Designing a minibinder for a DUF3305 domain-containing protein

The binder covers two helical stretches and a lysine- and arginine-rich loop on its target, a DUF3305 domain-containing protein from Chromatiales. The helices present a hydrophobic patch with glutamates along one edge.

Target sequence: MRFQPLVNIPVAVVLARKEISRSGWTILNWEGVAVLAGERFAAGEARRQLLSEADGVAQYLWDGLRLELYRDAAETYWFNLTATEPSLFIICSEEEGGELLPIAVTADHDQSTSATEADCKVFAVPIPAEIIPQLEEFVMTHFKPQKRRKRRRDELSGDGVQ

Starting binder sequence: MTESEKSALNMANAIRKNEKTVSEYEAELAAEEDEEDREEIIELIEMQNDFLSKVLARGLKRYRAAVAAEAAQ

Folding the sequences together gives this model.
């Protein structure tokens, strides 16, 4: 059971949908396009909105989602920010007919891996420039690396000192 | 206080906390006699400093981009 998030950033998700026809059979192909940040997305009703359509490719926006940052995931955010391509992960449930519904946006790679193992579709996209410093600040505030050797146990000794 | 100023203050406080953590590790290192434990503390210090270096590099890049965009208006 996860604690309450410490940071809650309104975001919108943009996906591209491409319809592919083969021998009378239609398949939907989806790609992650972007996560957008802004207070303007906070009041959204999470309805799919058509942004553009050209050449058989439709781009859709969903608002009403939030990037949540949890203290217990700060180490995972550290790994994300030090990776070759720091990313946000768009987690989507697959609906009937191959339609996708974004259900979460996370900076936590372990959450994205777990979602993939649960048959969700996951897309990695660049972290918006507005979010990077907030994530950096969060990591520096909440992640303190610990020694890997187990001989120190004073933080769990039971005297309650923090 | 503008949003830009508030953001800068928050980052400065985060950097101050990072530097405090490094100072605590340095004090621990000064008192530690076991070579393996000393090596581990040195690695912790390096992790903190390397991350801060990345933060500062990204911040400088963002600052320069913002100045260039303002000058183009």
């Amino acid at each position: 059971m996860r604690f309450q998030p410490l940071v809650n950033i309104p975001v919108a998700v943009v996906l591209a949908r491409k319809e592919i026809s083969r021998s009378g059979w239609t398949i939907l192909n989806w790609e992650g396009v972007a996560v957008l940040a802004g207070e303007r997305f906070a009041a959204g009703e999470a309805r799919r909105q058509l942004l553009s359509e050209a050449d058989g490719v439709a781009q859709y926006l969903w608002d009403g989602l939030r990037l949540e940052l949890y203290r217990d995931a700060a180490e995972t955010y550290w790994f994300n920010l030090t990776a070759t391509e720091p990313s946000l992960f768009i987690i989507c449930s697959e609906e009937e007919g191959g339609e996708l519904l974004p259900i979460a946006v996370t900076a936590d790679h372990d959450q994205s891996t777990s979602a993939t193992e649960a048959d969700c579709k996951v897309f990695a996209v660049p972290i918006p420039a507005e979010i990077i410093p907030q994530l950096e600040e969060f990591v520096m505030t909440h992640f303190k690396p610990q020694k890997r050797r187990k001989r120190r146990r004073d933080e769990l000794s039971g005297d309650g000192v923090q | 206080m503008t949003e830009s100023e508030k953001s800068a203050l928050n980052m400065a406080n985060a950097i101050r906390k990072n530097e405090k953590t490094v100072s605590e590790y340095e004090a621990e290192l000064a008192a530690e006699e076991d070579e393996e434990d000393r090596e581990e503390i040195i690695e912790l210090i390096e992790m903190q400093n390397d991350f801060l270096s990345k933060v500062l590099a990204r911040g400088l890049k963002r600052y320069r981009a913002a100045v260039a965009a303002e000058a183009a208006q």

Binder helix 1 lies along target residues P133 to K147, while helix 2 runs from the basic loop, across the patch around W78 and M140, to E136. The binder has 73 residues, so every higher number below belongs to the target. All structures and binding effects here are predictions and may be mistaken. Each design makes one substitution in the working design, the best so far.

1. K54R, in helix 2, leaves predicted binding about the same. Lysine packs against the target's T82, and arginine does likewise. Exchanging one long, positive side chain for another adds no new interaction, and the working design keeps K54.

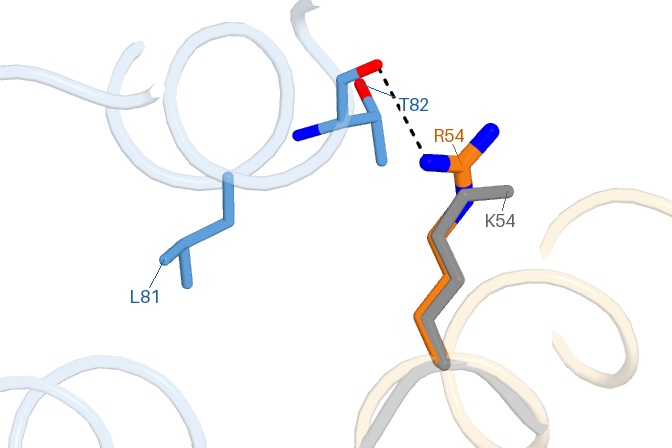
K54R beside the target's L81 and T82, with the old side chain in gray, the new one in orange and target residues in blue. Only one of the repeated predictions is pictured each time, with dashes for its possible hydrogen bonds; the text follows the consensus of the predictions, so the two can differ.

2. R58Y, in helix 2, is a much poorer predicted binder. Arginine forms a salt bridge with E136 and both packs against L81 and hydrogen-bonds to its backbone, linking the two target helices. Tyrosine hydrogen-bonds to E136 and rests against W78 and T82, but the binder shifts. A neutral ring apparently cannot replace the charge and the backbone bond, so R58 stays.

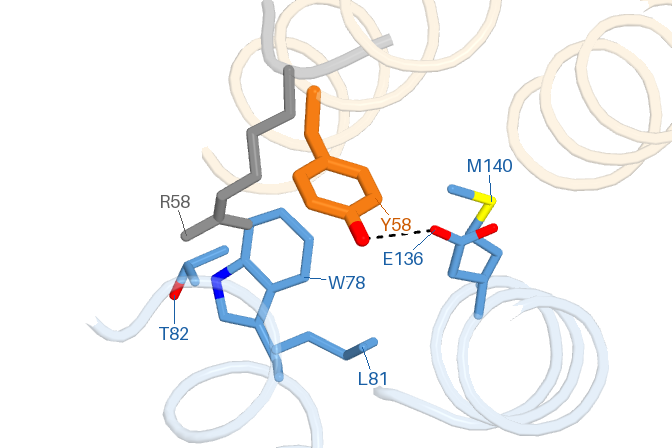
R58Y with the target's W78, L81, T82, E136 and M140, the old binder overlaid on the new pose.

3. R58A is predicted to diminish binding greatly. Alanine only grazes E136 and makes neither the salt bridge nor the bond to L81, while the binder's N10 and M11 lose packing. Since a small residue fares badly too, tyrosine's bulk is unlikely to be the whole problem. The substitution is dropped.

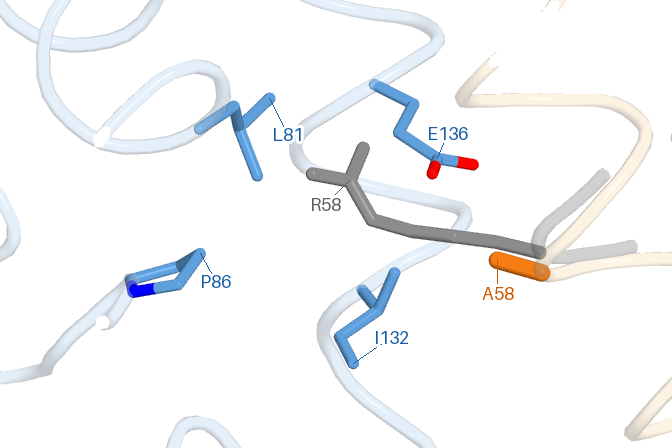
R58A with the target's L81, P86, I132 and E136.

4. For T21D, in helix 1, the predicted effect is positive. Both threonine and aspartate pack against K144. A negative charge may suit that lysine, but no salt bridge appears, so the cause is uncertain. Elsewhere, the binder's K17 gains a hydrogen bond to the M140 backbone, and M11 loses contact with M140. This becomes the working design.

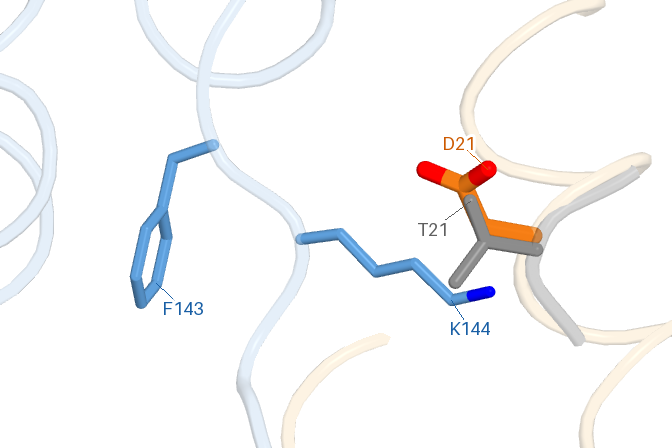
T21D next to the target's F143 and K144.

5. Y25W, in helix 1, is a poorer predicted binder. Tyrosine packs against K144 and hydrogen-bonds to the backbone of P145. Tryptophan touches both residues but loses that bond, and the salt bridge to K144 passes from the binder's E24 to D21. The tyrosine hydroxyl probably helps hold the loop, and Y25 is retained.

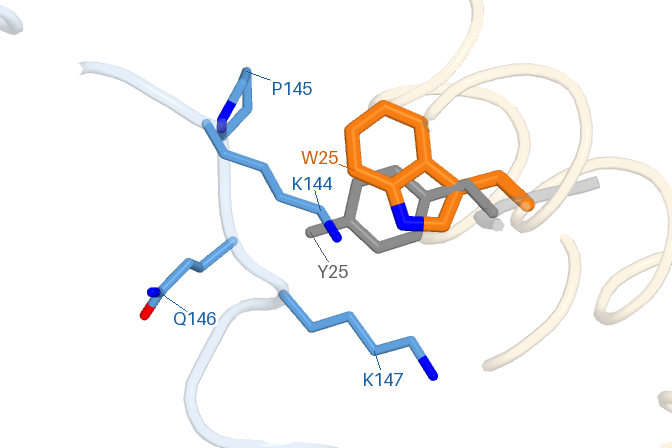
Y25W against the target loop from K144 to K147.

6. The predicted effect of A65E, late in helix 2, is neutral. Neither alanine nor glutamate makes lasting contact with the target, so the added charge has no evident partner. The working design is unchanged.

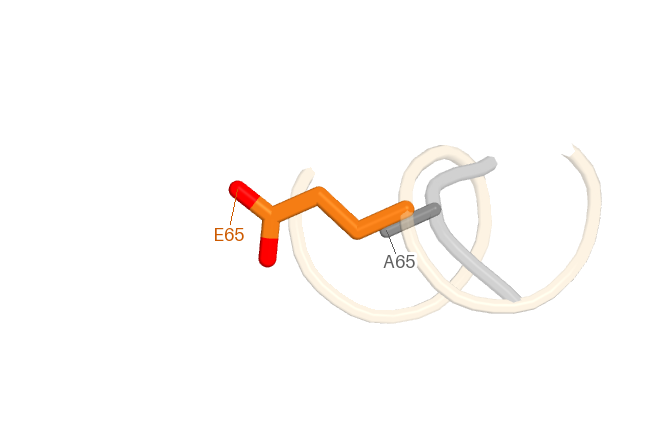
A65E, with no target residue near enough to be drawn.

7. E24R, in helix 1, makes little difference to predicted binding. It replaces a salt bridge to K144 with a positive charge close to that lysine, which would ordinarily be unfavorable. The bridge may be worth little, or packing changes around the binder's M11 and M47 may offset its loss. E24 stays.

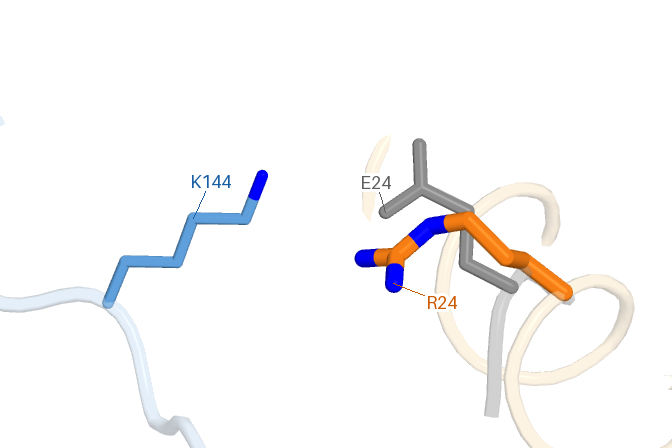
E24R near the target's K144, with the old binder laid onto the new pose.

8. D21S is predicted to bind about as well as the working design. Serine packs against K144 as aspartate does, which argues against charge as the explanation for design 4. Both lack threonine's branched shape, but the contacts do not reveal why threonine fares worse. D21 is carried forward.

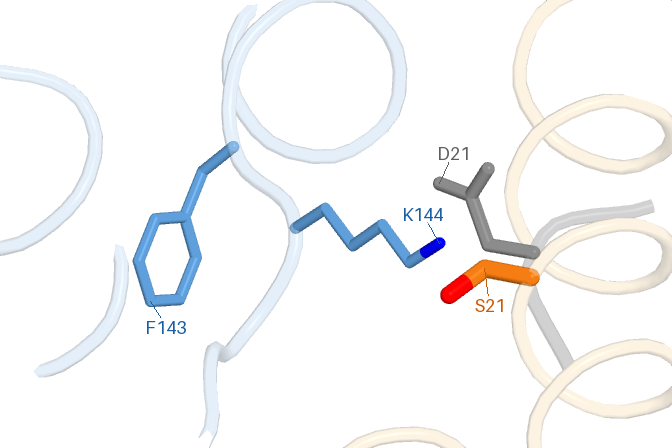
D21S beside the target's F143 and K144.

9. E40W, early in helix 2, is predicted to diminish binding. In the working design, glutamate packs against K147 and R148, forms a salt bridge with R148 and hydrogen-bonds to its backbone. Tryptophan keeps only the K147 packing. This basic loop seems to favor a polar partner over a large ring, so E40 remains.

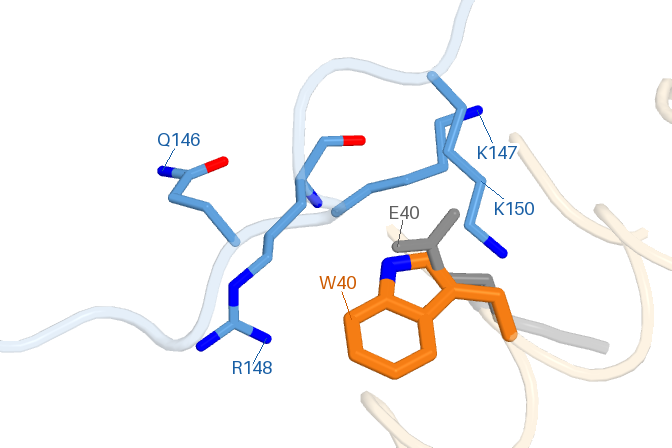
E40W with the target's Q146, K147, R148 and K150.

10. With K54H, predicted binding is essentially unchanged. Lysine's packing against T82 gives way to glancing contacts with L81, T82 and E136. Together with design 1, this suggests a tolerant position at the edge of the interface. The histidine is not adopted.

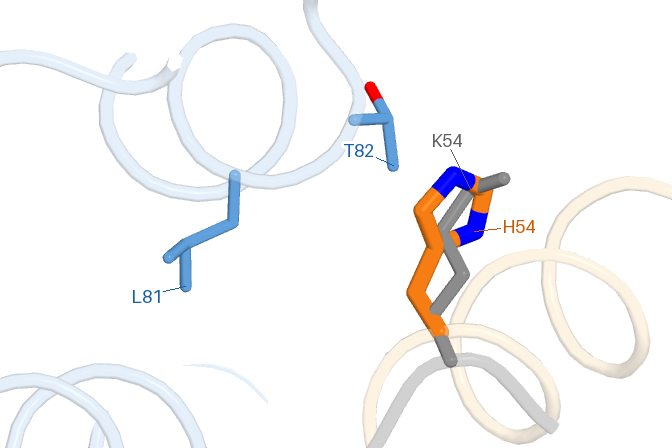
K54H near the target's L81 and T82.

11. D50E, in helix 2, is a better predicted binder. Aspartate has no lasting target contact, and glutamate, one methylene longer, only brushes T82. The binder's K17, I41 and M47 gain packing against M140, K147 and F79, respectively, while M11, A14 and I15 lose contacts. Glutamate's greater preference for helices may help, but the contacts give no clear explanation. The working design now carries T21D and D50E.

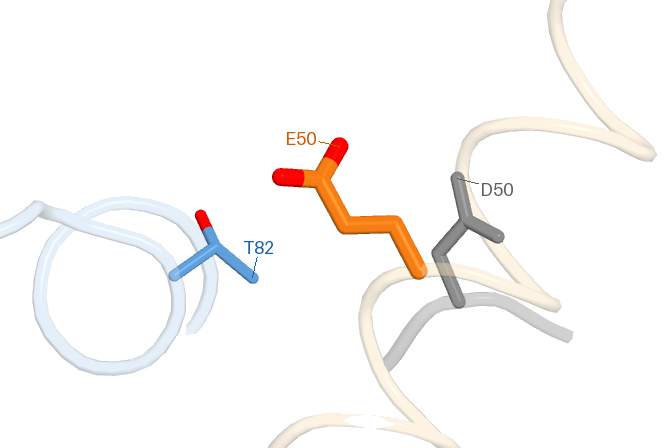
D50E beside the target's T82.

12. R58A, now made in this updated working design, again has a strongly negative predicted effect. Here arginine packs against I132 as well as bonding to E136 and the L81 backbone. Alanine loses all of these, the binder shifts, and its F51 loses contact with L81. R58 thus appears to anchor the interface in both backgrounds, and it is kept.

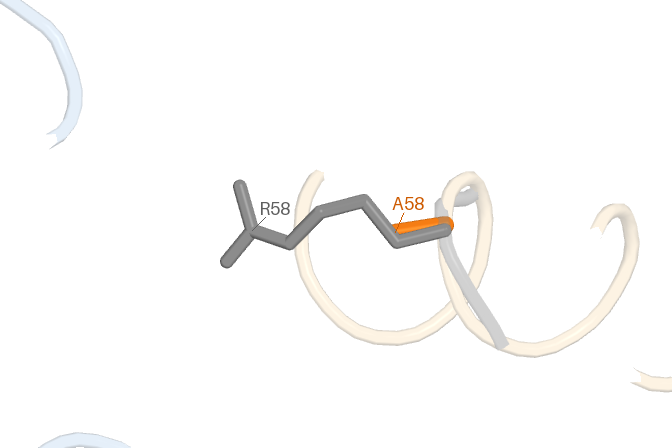
R58A with the old binder overlaid on the new pose and no target residue close enough to show.

13. V55H, in helix 2, is predicted to diminish binding sharply. Valine packs against E136, while histidine touches both E136 and M140. However, the binder's M47 loses its packing against F79, and K54 loses its packing against T82. The larger, more polar ring may fit poorly here and disturb its neighbors, so V55 stays.

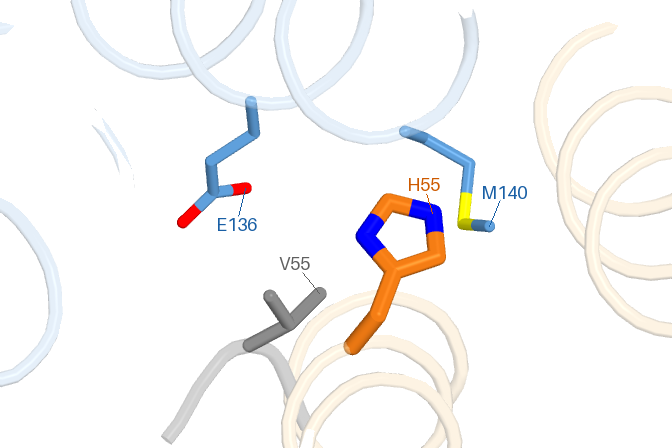
V55H with the target's E136 and M140.

14. F51Q, in the middle of helix 2, gives a far poorer predicted binder. Phenylalanine sits in the hydrophobic patch formed by W78, L81, T82, V139 and M140. Glutamine retains only W78, to which it also hydrogen-bonds. That bond probably cannot repay the loss of nonpolar packing across both target helices. The working design keeps F51.

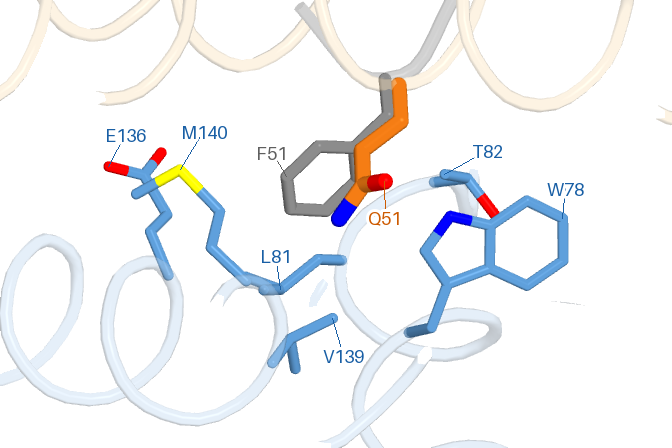
F51Q among the target's W78, L81, T82, E136, V139 and M140.

15. The predicted effect of R62V, one helical turn beyond R58, is strongly negative. Arginine packs against P133 and makes its own salt bridge with E136. Valine, short and uncharged, has no lasting target contact. Reach and positive charge both seem useful at this end of the interface, and R62 is retained.

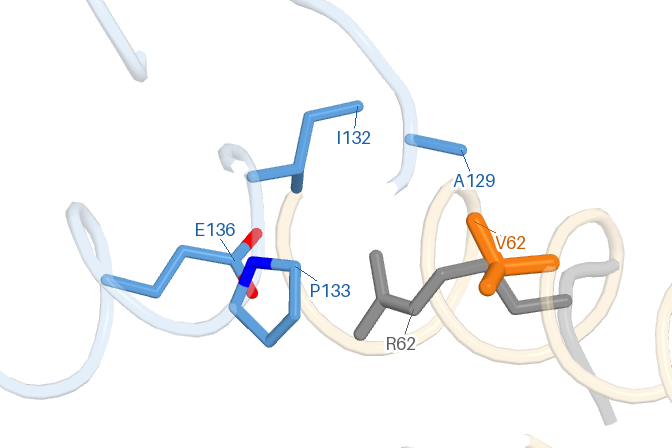
R62V with the target's A129, I132, P133 and E136.

16. K17W, in helix 1, is a much poorer predicted binder. Lysine packs against M140 and hydrogen-bonds to the backbones of M140 and F143, where the target helix gives way to the loop. Such a helix end typically exposes carbonyl oxygens that suit a positive amino group. Tryptophan makes no stable contact, and the binder's A14 also loses M140. K17 stays.

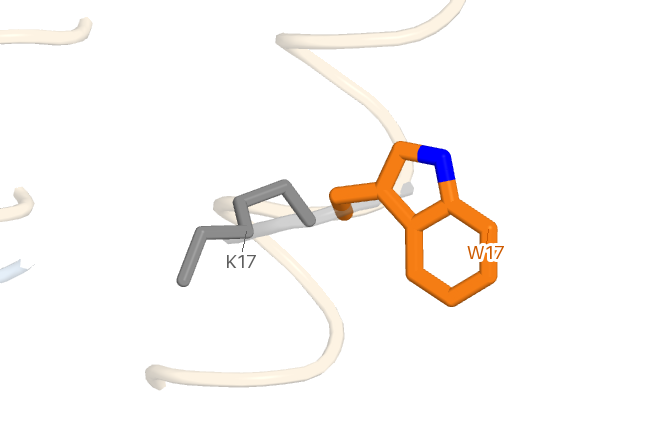
K17W with the old binder laid onto the new pose and no target residue near enough to be drawn.

17. E40A is predicted to diminish binding substantially. Glutamate here packs against K147 and hydrogen-bonds to the R148 backbone, whereas alanine merely grazes K147. The binder's K17, M47 and K54 lose contacts too. Both alanine and tryptophan give up the R148 backbone bond, which suggests that it helps secure the loop. E40 is kept.

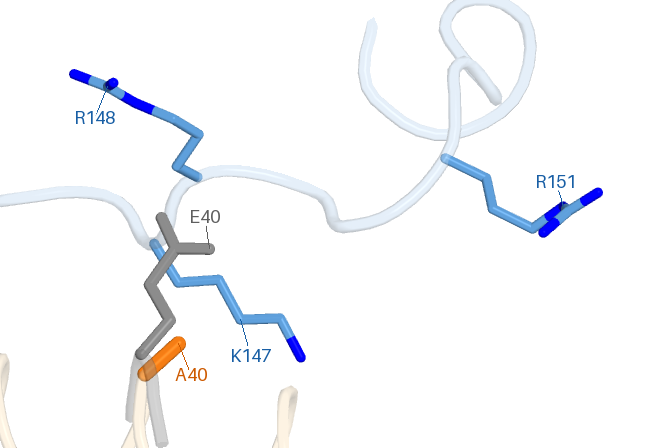
E40A with the target's K147, R148 and R151.

The best design overall is design 11, which carries T21D and D50E. It is a far better predicted binder than the starting sequence, and its interface is modelled with confidence.

Final binder sequence: MTESEKSALNMANAIRKNEKDVSEYEAELAAEEDEEDREEIIELIEMQNEFLSKVLARGLKRYRAAVAAEAAQ

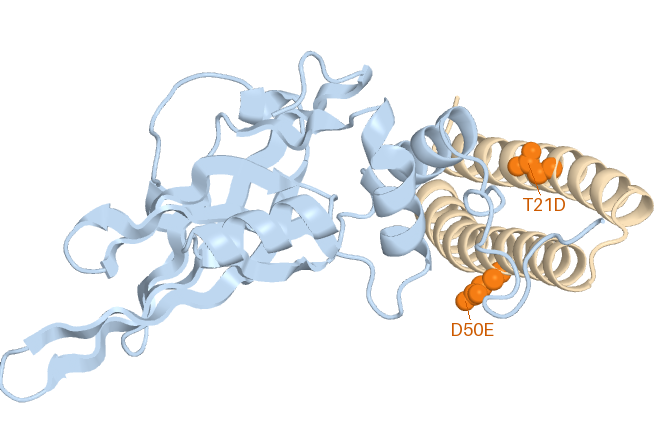
The whole final complex, with the target in pale blue, the binder in pale orange and the T21D and D50E side chains as orange spheres.

Against this target, the predictions favor a hydrophobic center held in place by specific polar contacts. On the binder, that means a large nonpolar ring at F51 for the patch around W78 and M140, with compact V55 beside it. R58 and R62 supply long, positive side chains for E136. Hydrogen bonds to the target backbone recur at sensitive positions: K17 to M140 and F143, Y25 to P145, E40 to R148, and R58 to L81.

At the binder's margins, aspartate or serine is favored over threonine at position 21, and glutamate over aspartate at 50, for reasons that remain unclear. Positions 24, 54 and 65 tolerate the substitutions tried. The predictions argue against shortening the arginines or E40, making position 51 polar, putting a bulkier polar ring at 55, or trading a backbone-bonding side chain for a larger aromatic one.